Changing a nanobody residue by residue against a Ruminococcus transcriptional regulator

The target is a helix-turn-helix transcriptional regulator from Ruminococcus, or possibly one domain of it: MKQTGLESISKAAGVSSQHLCRLFRQTLNCRPMEYITKRNIQAAKMLLAETQKTIDQIAGETGFCDSSYFCKIFQRFESITPSQFRSIEQAL

The starting binder is a nanobody of 126 residues: QVQLQESGGGLVQAGGSLRLSCAASGGTISNNILAWFRQAPGKAREFAAGISSTGSRTDYEDSVKGRFTISRDNAKNTMYLQMNSLKPEDTAVYYCAAVPYYRVSYYRSESSYDYWGKGTQVTVSS

The site lies mostly on helices, within target residues 42 to 50 and 77 to 92. It mixes hydrophobic side chains (M46, I80, F85, I88, L92) with charged ones (K45, E50, E78, E89). Numbering is sequential along each chain and follows no antibody scheme, and from here on residues belong to the binder unless marked as the target's.

All structures and effects on binding are computed predictions, not measurements, and they may be mistaken. Each variant is built on the best design so far, called the reference, and compared with it. The first reference is the starting nanobody, which cannot be placed reliably on the target.

The first variant makes three substitutions in CDR2, S53D, T54S and T58S, and is inferior by the score. They add a negative charge and remove a methyl group from each of two threonines. Neither design has a dependable pose, so contacts cannot explain the difference.

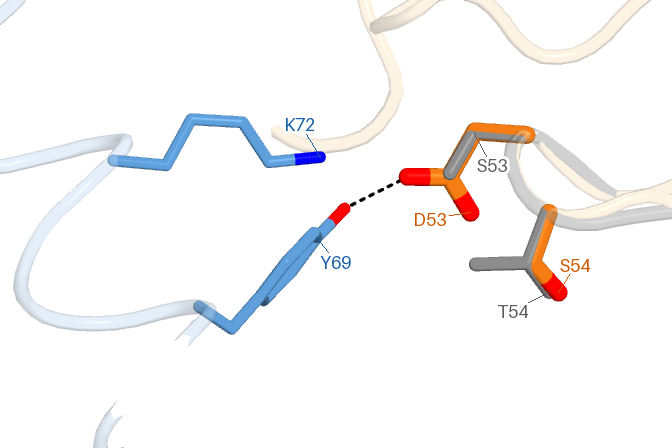
T54S and S53D near target Y69 and K72, with the old binder laid onto the new pose, old side chains in gray, new ones in orange and target residues in blue. Here and below, any dashes link polar atoms that lie close in one sampled model; a bond that most other predictions lack is treated as absent in the text.

Pairing S30R in CDR1 with S53W in CDR2 also gives an inferior score. Two small serines become a long cation and a bulky aromatic. The extra surface does not settle the binder on the target, and the cause of the decline is unknown.

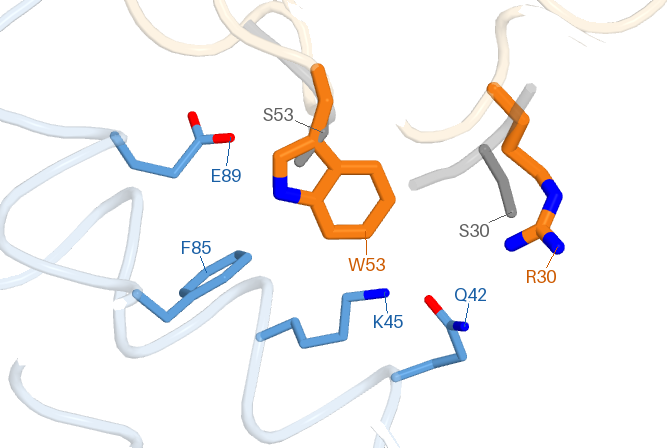
S53W and S30R with target Q42, K45, F85 and E89.

The next variant combines S52L in CDR2 with Y101D and Y107R in CDR3, and the score rates it inferior. It trades a hydroxyl for a branched hydrocarbon and two aromatic rings for charges. Its placement remains uncertain, and the starting sequence stays the reference.

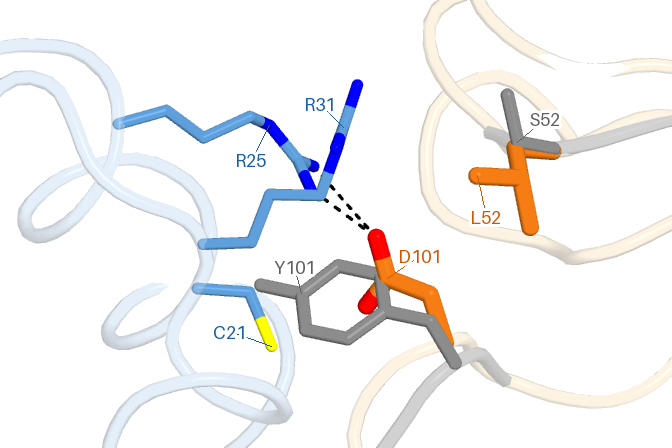
Y101D and S52L near target C21, R25 and R31, with the old binder laid onto the new pose.

With R57N in CDR2 and Y101N in CDR3, the design is superior by the score. A credible pose now emerges. N57 hydrogen bonds to the backbone of target A49 and E89, while N101 grazes target I80, F85 and I88. A short, neutral amide is a good partner for exposed backbone, so N57 offers the clearer explanation, although removing the tyrosine ring could matter too. Both substitutions pass into the new reference.

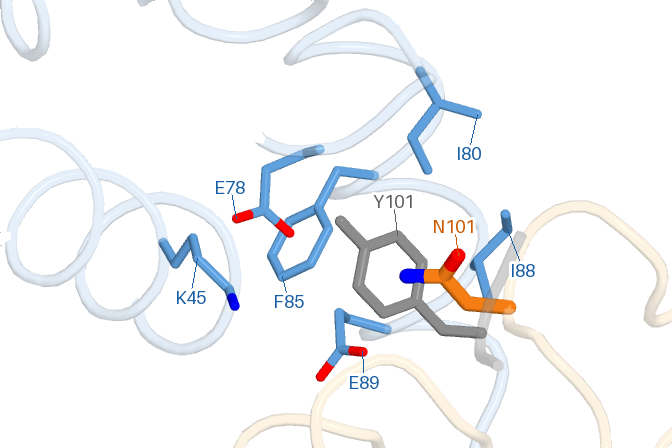
Y101N with target I80, F85 and I88 and their neighbors.

Adding S53N and T54P to that reference makes it far inferior by the score. Beforehand, S53 and T54 each hydrogen bond to target E89 through both backbone and side chain, and T54 nestles against target K45, M46, A49 and F85. Afterward, the pose is no longer trustworthy. Proline has neither a backbone NH nor a hydroxyl, so it probably dismantles this arrangement, and asparagine may not reproduce the geometry of serine.

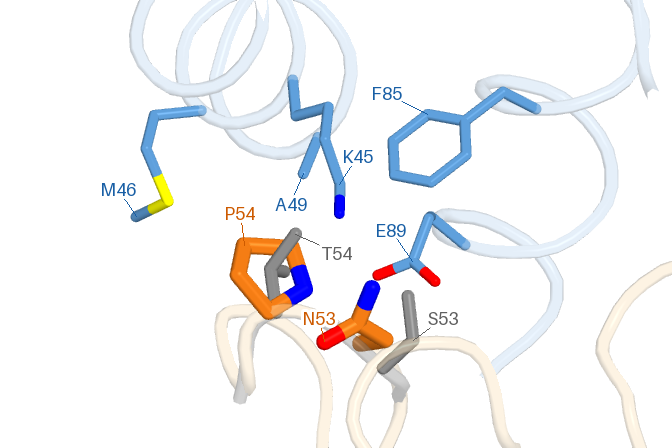
T54P and S53N laid onto the reference pose, beside target K45, M46, A49, F85 and E89.

The CDR2 pair I51E and N57H is likewise far inferior. I51 makes only a glancing contact with target L92, whereas N57 bonds to the target backbone, and the variant has no clear placement. A histidine ring may not fit where the amide does. Position 51 also usually faces into the nanobody fold, where a charge would be costly.

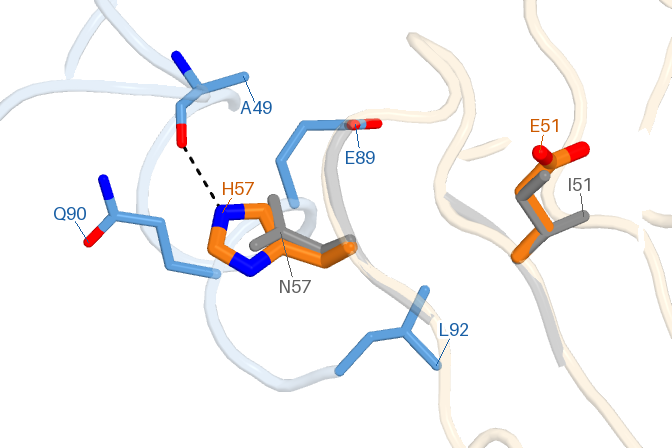
N57H and I51E with target A49, E89, Q90 and L92.

In CDR3, V104F together with Y107N yields a variant that is superior by the score. V104 scarcely reaches target I88, but the larger F104 rests against it, a natural pairing of an aromatic ring with an aliphatic side chain. Y107 lies against target A91 and L92, and the smaller N107 keeps only the L92 contact. CDR2 also gains packing, S52 with target L92 and T54 with target E89. Better coverage of this hydrophobic patch is a plausible reason, though neither substitution is tested alone. Both are carried forward.

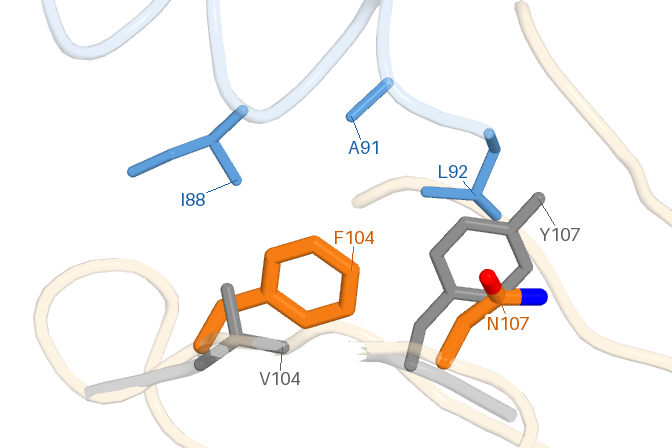
Y107N and V104F with target I88, A91 and L92.

A variant carrying N31R in CDR1 with S52M and D59K in CDR2 scores as far inferior to the updated reference. Where N31 has no lasting contact, R31 hydrogen bonds to target S79 and the backbone of target F77, and leans on target E78. K59 brushes target L92, which D59 does not, and Y106 gains a contact with target A91.

M52, however, lies against target I88, E89 and L92 without the hydrogen bond that S52 gives to E89. I33 also loses its packing with target I88 and L92, as does T54 with target E89. The likely lesson is that new contacts at the edge cannot make up for a disturbed center.

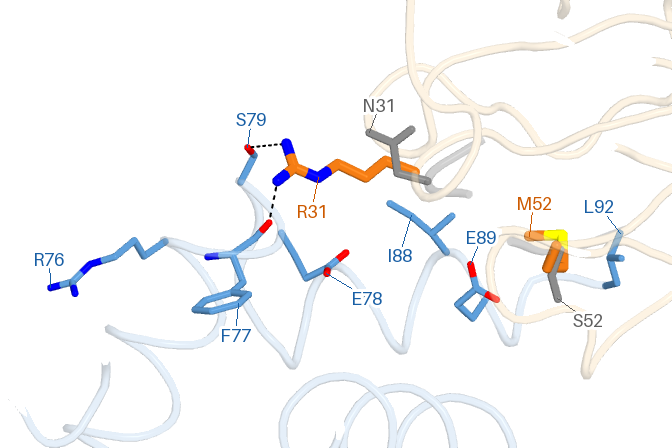
S52M and N31R with target F77, E78, S79, I88, E89 and L92.

Taking S52M and D59K by themselves is again far inferior by the score, so the decline does not require N31R. M52 touches target E89 but cannot replace the serine's hydrogen bond. K59 now sits against target L92, while I33 and N107 lose their hold on it and T54 again loses its packing with target E89. Methionine crowding a space suited to serine is the simplest reading, but the lysine may contribute.

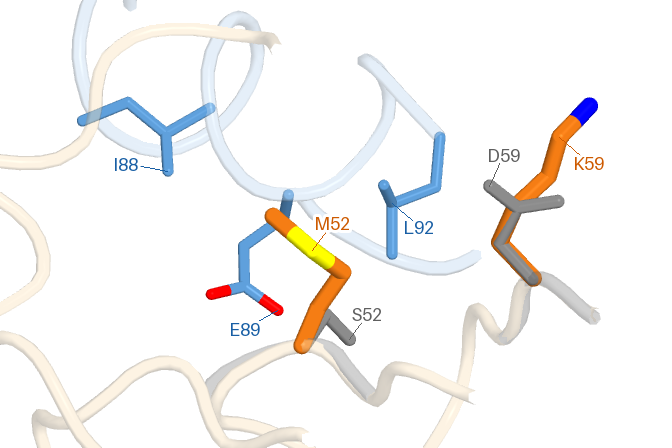
S52M and D59K with target I88, E89 and L92.

The score also rates S52E with S53Q far inferior. Both reference serines hydrogen bond to target E89, and with their replacements no reliable pose is found. Glutamate would bring a negative charge up to that carboxylate in place of a donor. Glutamine can donate a hydrogen bond, but it may be too long for this spot.

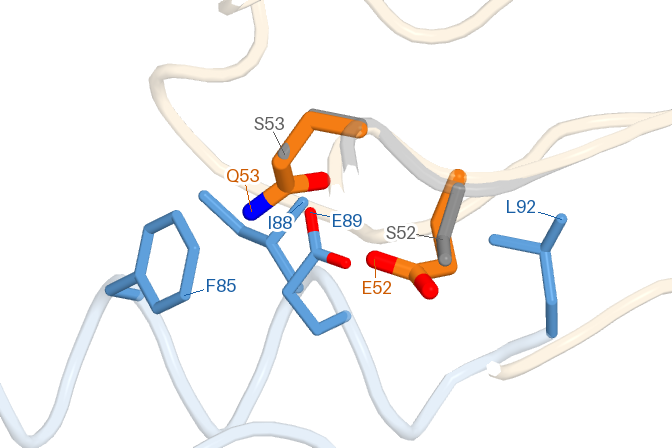
S52E and S53Q laid onto the reference pose, beside target F85, I88, E89 and L92.

Combining G50L with S52E gives another far inferior variant. G50 only skims target L92, and although leucine could in principle reach further, the binder loses its defined position. The shared S52E again suggests repulsion from target E89, though a leucine might also lack room where glycine sits.

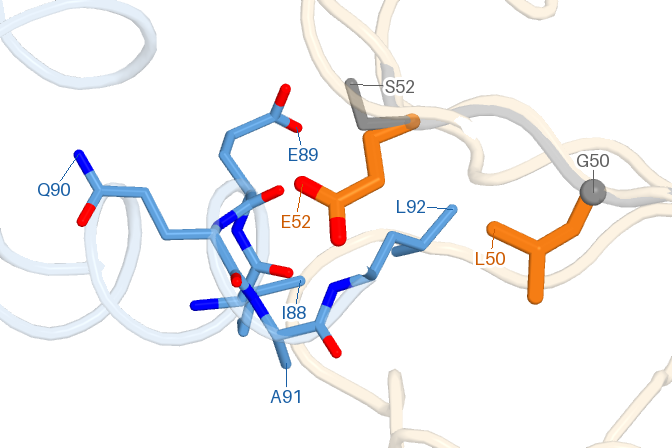
S52E and G50L laid onto the reference pose, beside target I88 through L92.

When S53H accompanies F104Q, the result is far inferior by the score. The substitutions affect both the hydrogen bonding of S53 to target E89 and the packing of F104 against target I88, and the pose becomes uncertain. Histidine may be too bulky for the first role, and glutamine too polar for the second.

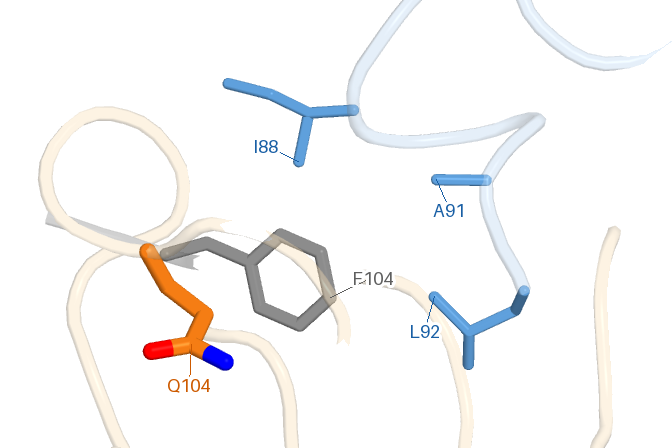
F104Q laid onto the reference pose, beside target I88, A91 and L92.

I33G in CDR1 and T54V in CDR2 together score as far inferior. Glycine removes the side chain with which I33 spans target I88 and L92. Valine keeps the shape of threonine but lacks the hydroxyl that bonds to target E89. Either loss could explain why the variant cannot be placed with confidence.

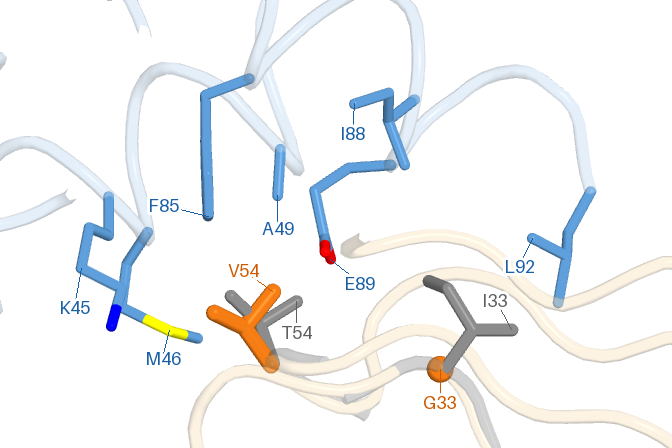
T54V and I33G laid onto the reference pose, beside target K45, M46, A49, F85, I88, E89 and L92.

S53H returns, this time with F104Y, and the variant is far inferior by the score. Tyrosine preserves the ring that meets target I88, yet the pose is still unresolved. Since both partners of S53H give the same result, suspicion falls on losing the serine beside target E89. The added tyrosine hydroxyl cannot be ruled out, however.

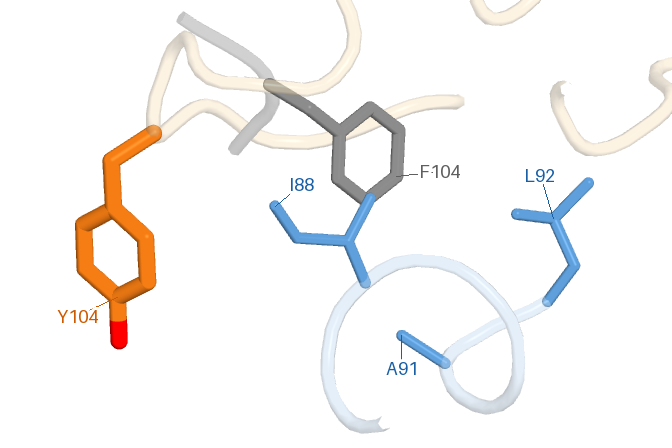
F104Y laid onto the reference pose, beside target I88, A91 and L92.

Next come N57F in CDR2 and Y102T in CDR3, a pair that the score judges far inferior. In the current reference, N57 hydrogen bonds to the backbone of target E89, and Y102 has only a marginal contact with target I80. The variant has no settled pose. A phenylalanine side chain cannot make that bond, which makes position 57 the likelier cause, although Y102 might help shape its own loop.

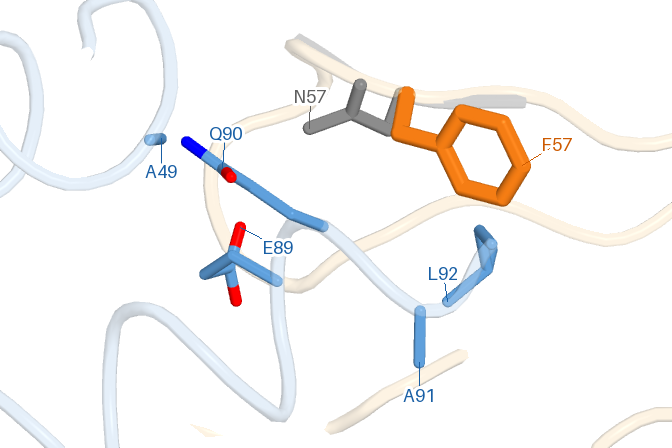
N57F laid onto the reference pose, beside target A49 and E89 through L92.

N57Y with F104A is also far inferior to the reference. A large ring replaces the amide at the backbone of target E89, alanine removes the ring that covers target I88, and the placement becomes unreliable. Histidine, phenylalanine and tyrosine at position 57 have now all appeared in far inferior variants. This suggests limited room there, though each comes with a second substitution.

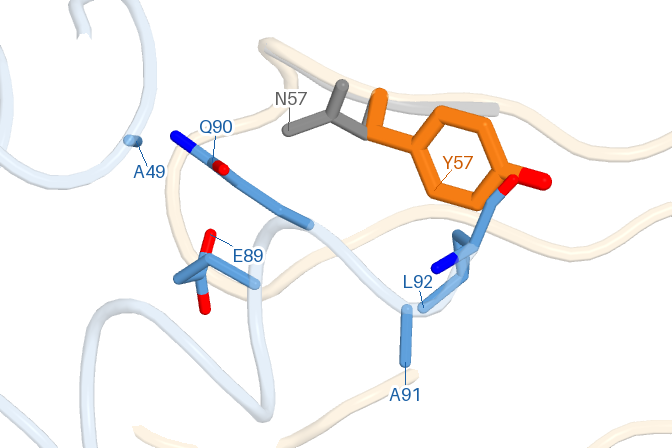
N57Y laid onto the reference pose, beside target A49 and E89 through L92.

Changing all three loops with S30E, S52M and N107Y produces a far inferior score. In the reference, S30 has no persistent contact, S52 bonds to target E89 and N107 rests on target L92. The variant gives no dependable contacts to compare. Because Y107 is compatible with a defined pose in an earlier reference, and M52 has twice accompanied a large decline, S52M is the leading suspect.

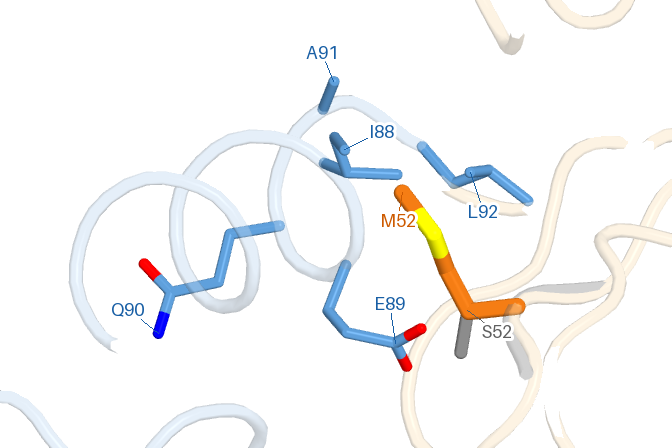
S52M laid onto the reference pose, beside target I88 through L92.

S30E and N31R in CDR1, joined by R103K in CDR3, make a variant that is superior by the score. Neither S30 nor N31 engages the target steadily. Now E30 forms a salt bridge with target K45 and a hydrogen bond with target Q42. R31 lies along target E78, forms a salt bridge with it and hydrogen bonds to the backbone of target F77. E30 also comes close to the like charge of target E78, which the neighboring arginine may offset. Position 103 makes no steady contact before or after, while F104 gains packing with target L92.

The complementary charges in CDR1 probably account for the gain, though no substitution is isolated. Each of the two appears earlier in a far inferior variant containing S52M, which shows why a substitution should not be dismissed on the result of one combination. All three are kept.

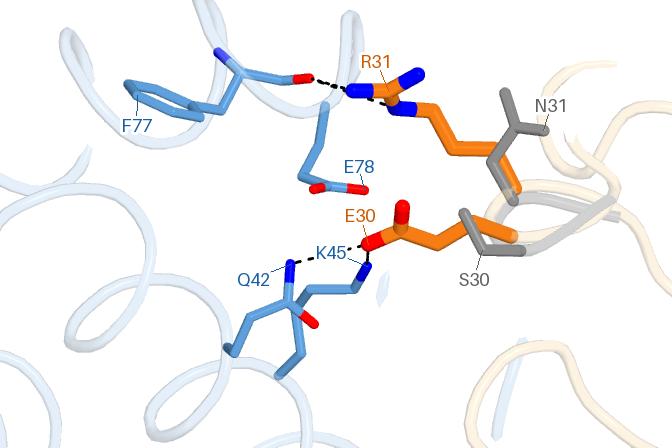
N31R and S30E with target Q42, K45, F77 and E78.

This variant is the best design overall, far superior to the start by the score and with a confidently predicted interface. It carries S30E, N31R, R57N, Y101N, R103K, V104F and Y107N.

Its sequence is: QVQLQESGGGLVQAGGSLRLSCAASGGTIERNILAWFRQAPGKAREFAAGISSTGSNTDYEDSVKGRFTISRDNAKNTMYLQMNSLKPEDTAVYYCAAVPNYKFSYNRSESSYDYWGKGTQVTVSS

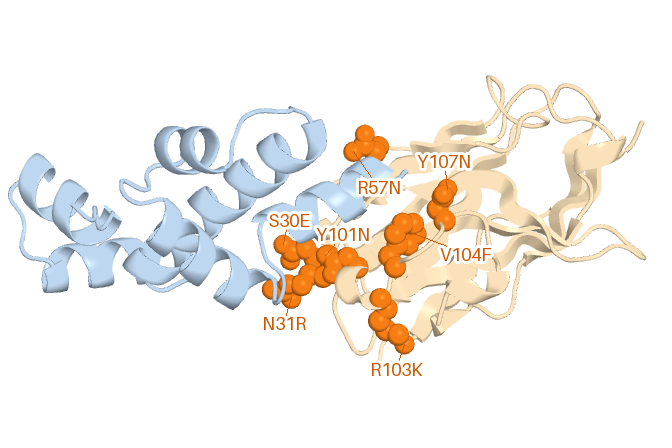
The whole final complex, with the target in pale blue, the binder in pale orange and the side chains that differ from the start as orange spheres.

The predictions favor a binder that surrounds target E89 with small hydrogen bond donors. That means serine at 52 and 53 and threonine at 54, which also fits against target K45, M46, A49 and F85. Nearby, they favor a compact amide at 57 for the backbone of target A49 and E89, while S56 bonds to target E50. Target I88 and L92 are best covered by hydrophobic side chains, I33 and F104, flanked by the smaller N101 and N107. At the edge, an acid at 30 and a base at 31 complement target K45 and E78.

Because the substitutions always come in groups, these preferences are inferences. The predictions argue against bulk or negative charge at 52 and 53, proline or loss of the hydroxyl at 54, aromatic rings at 57, and stripping the hydrophobic side chains from 33 or 104. They favor adding contacts at the rim while the small polar residues around target E89 stay intact.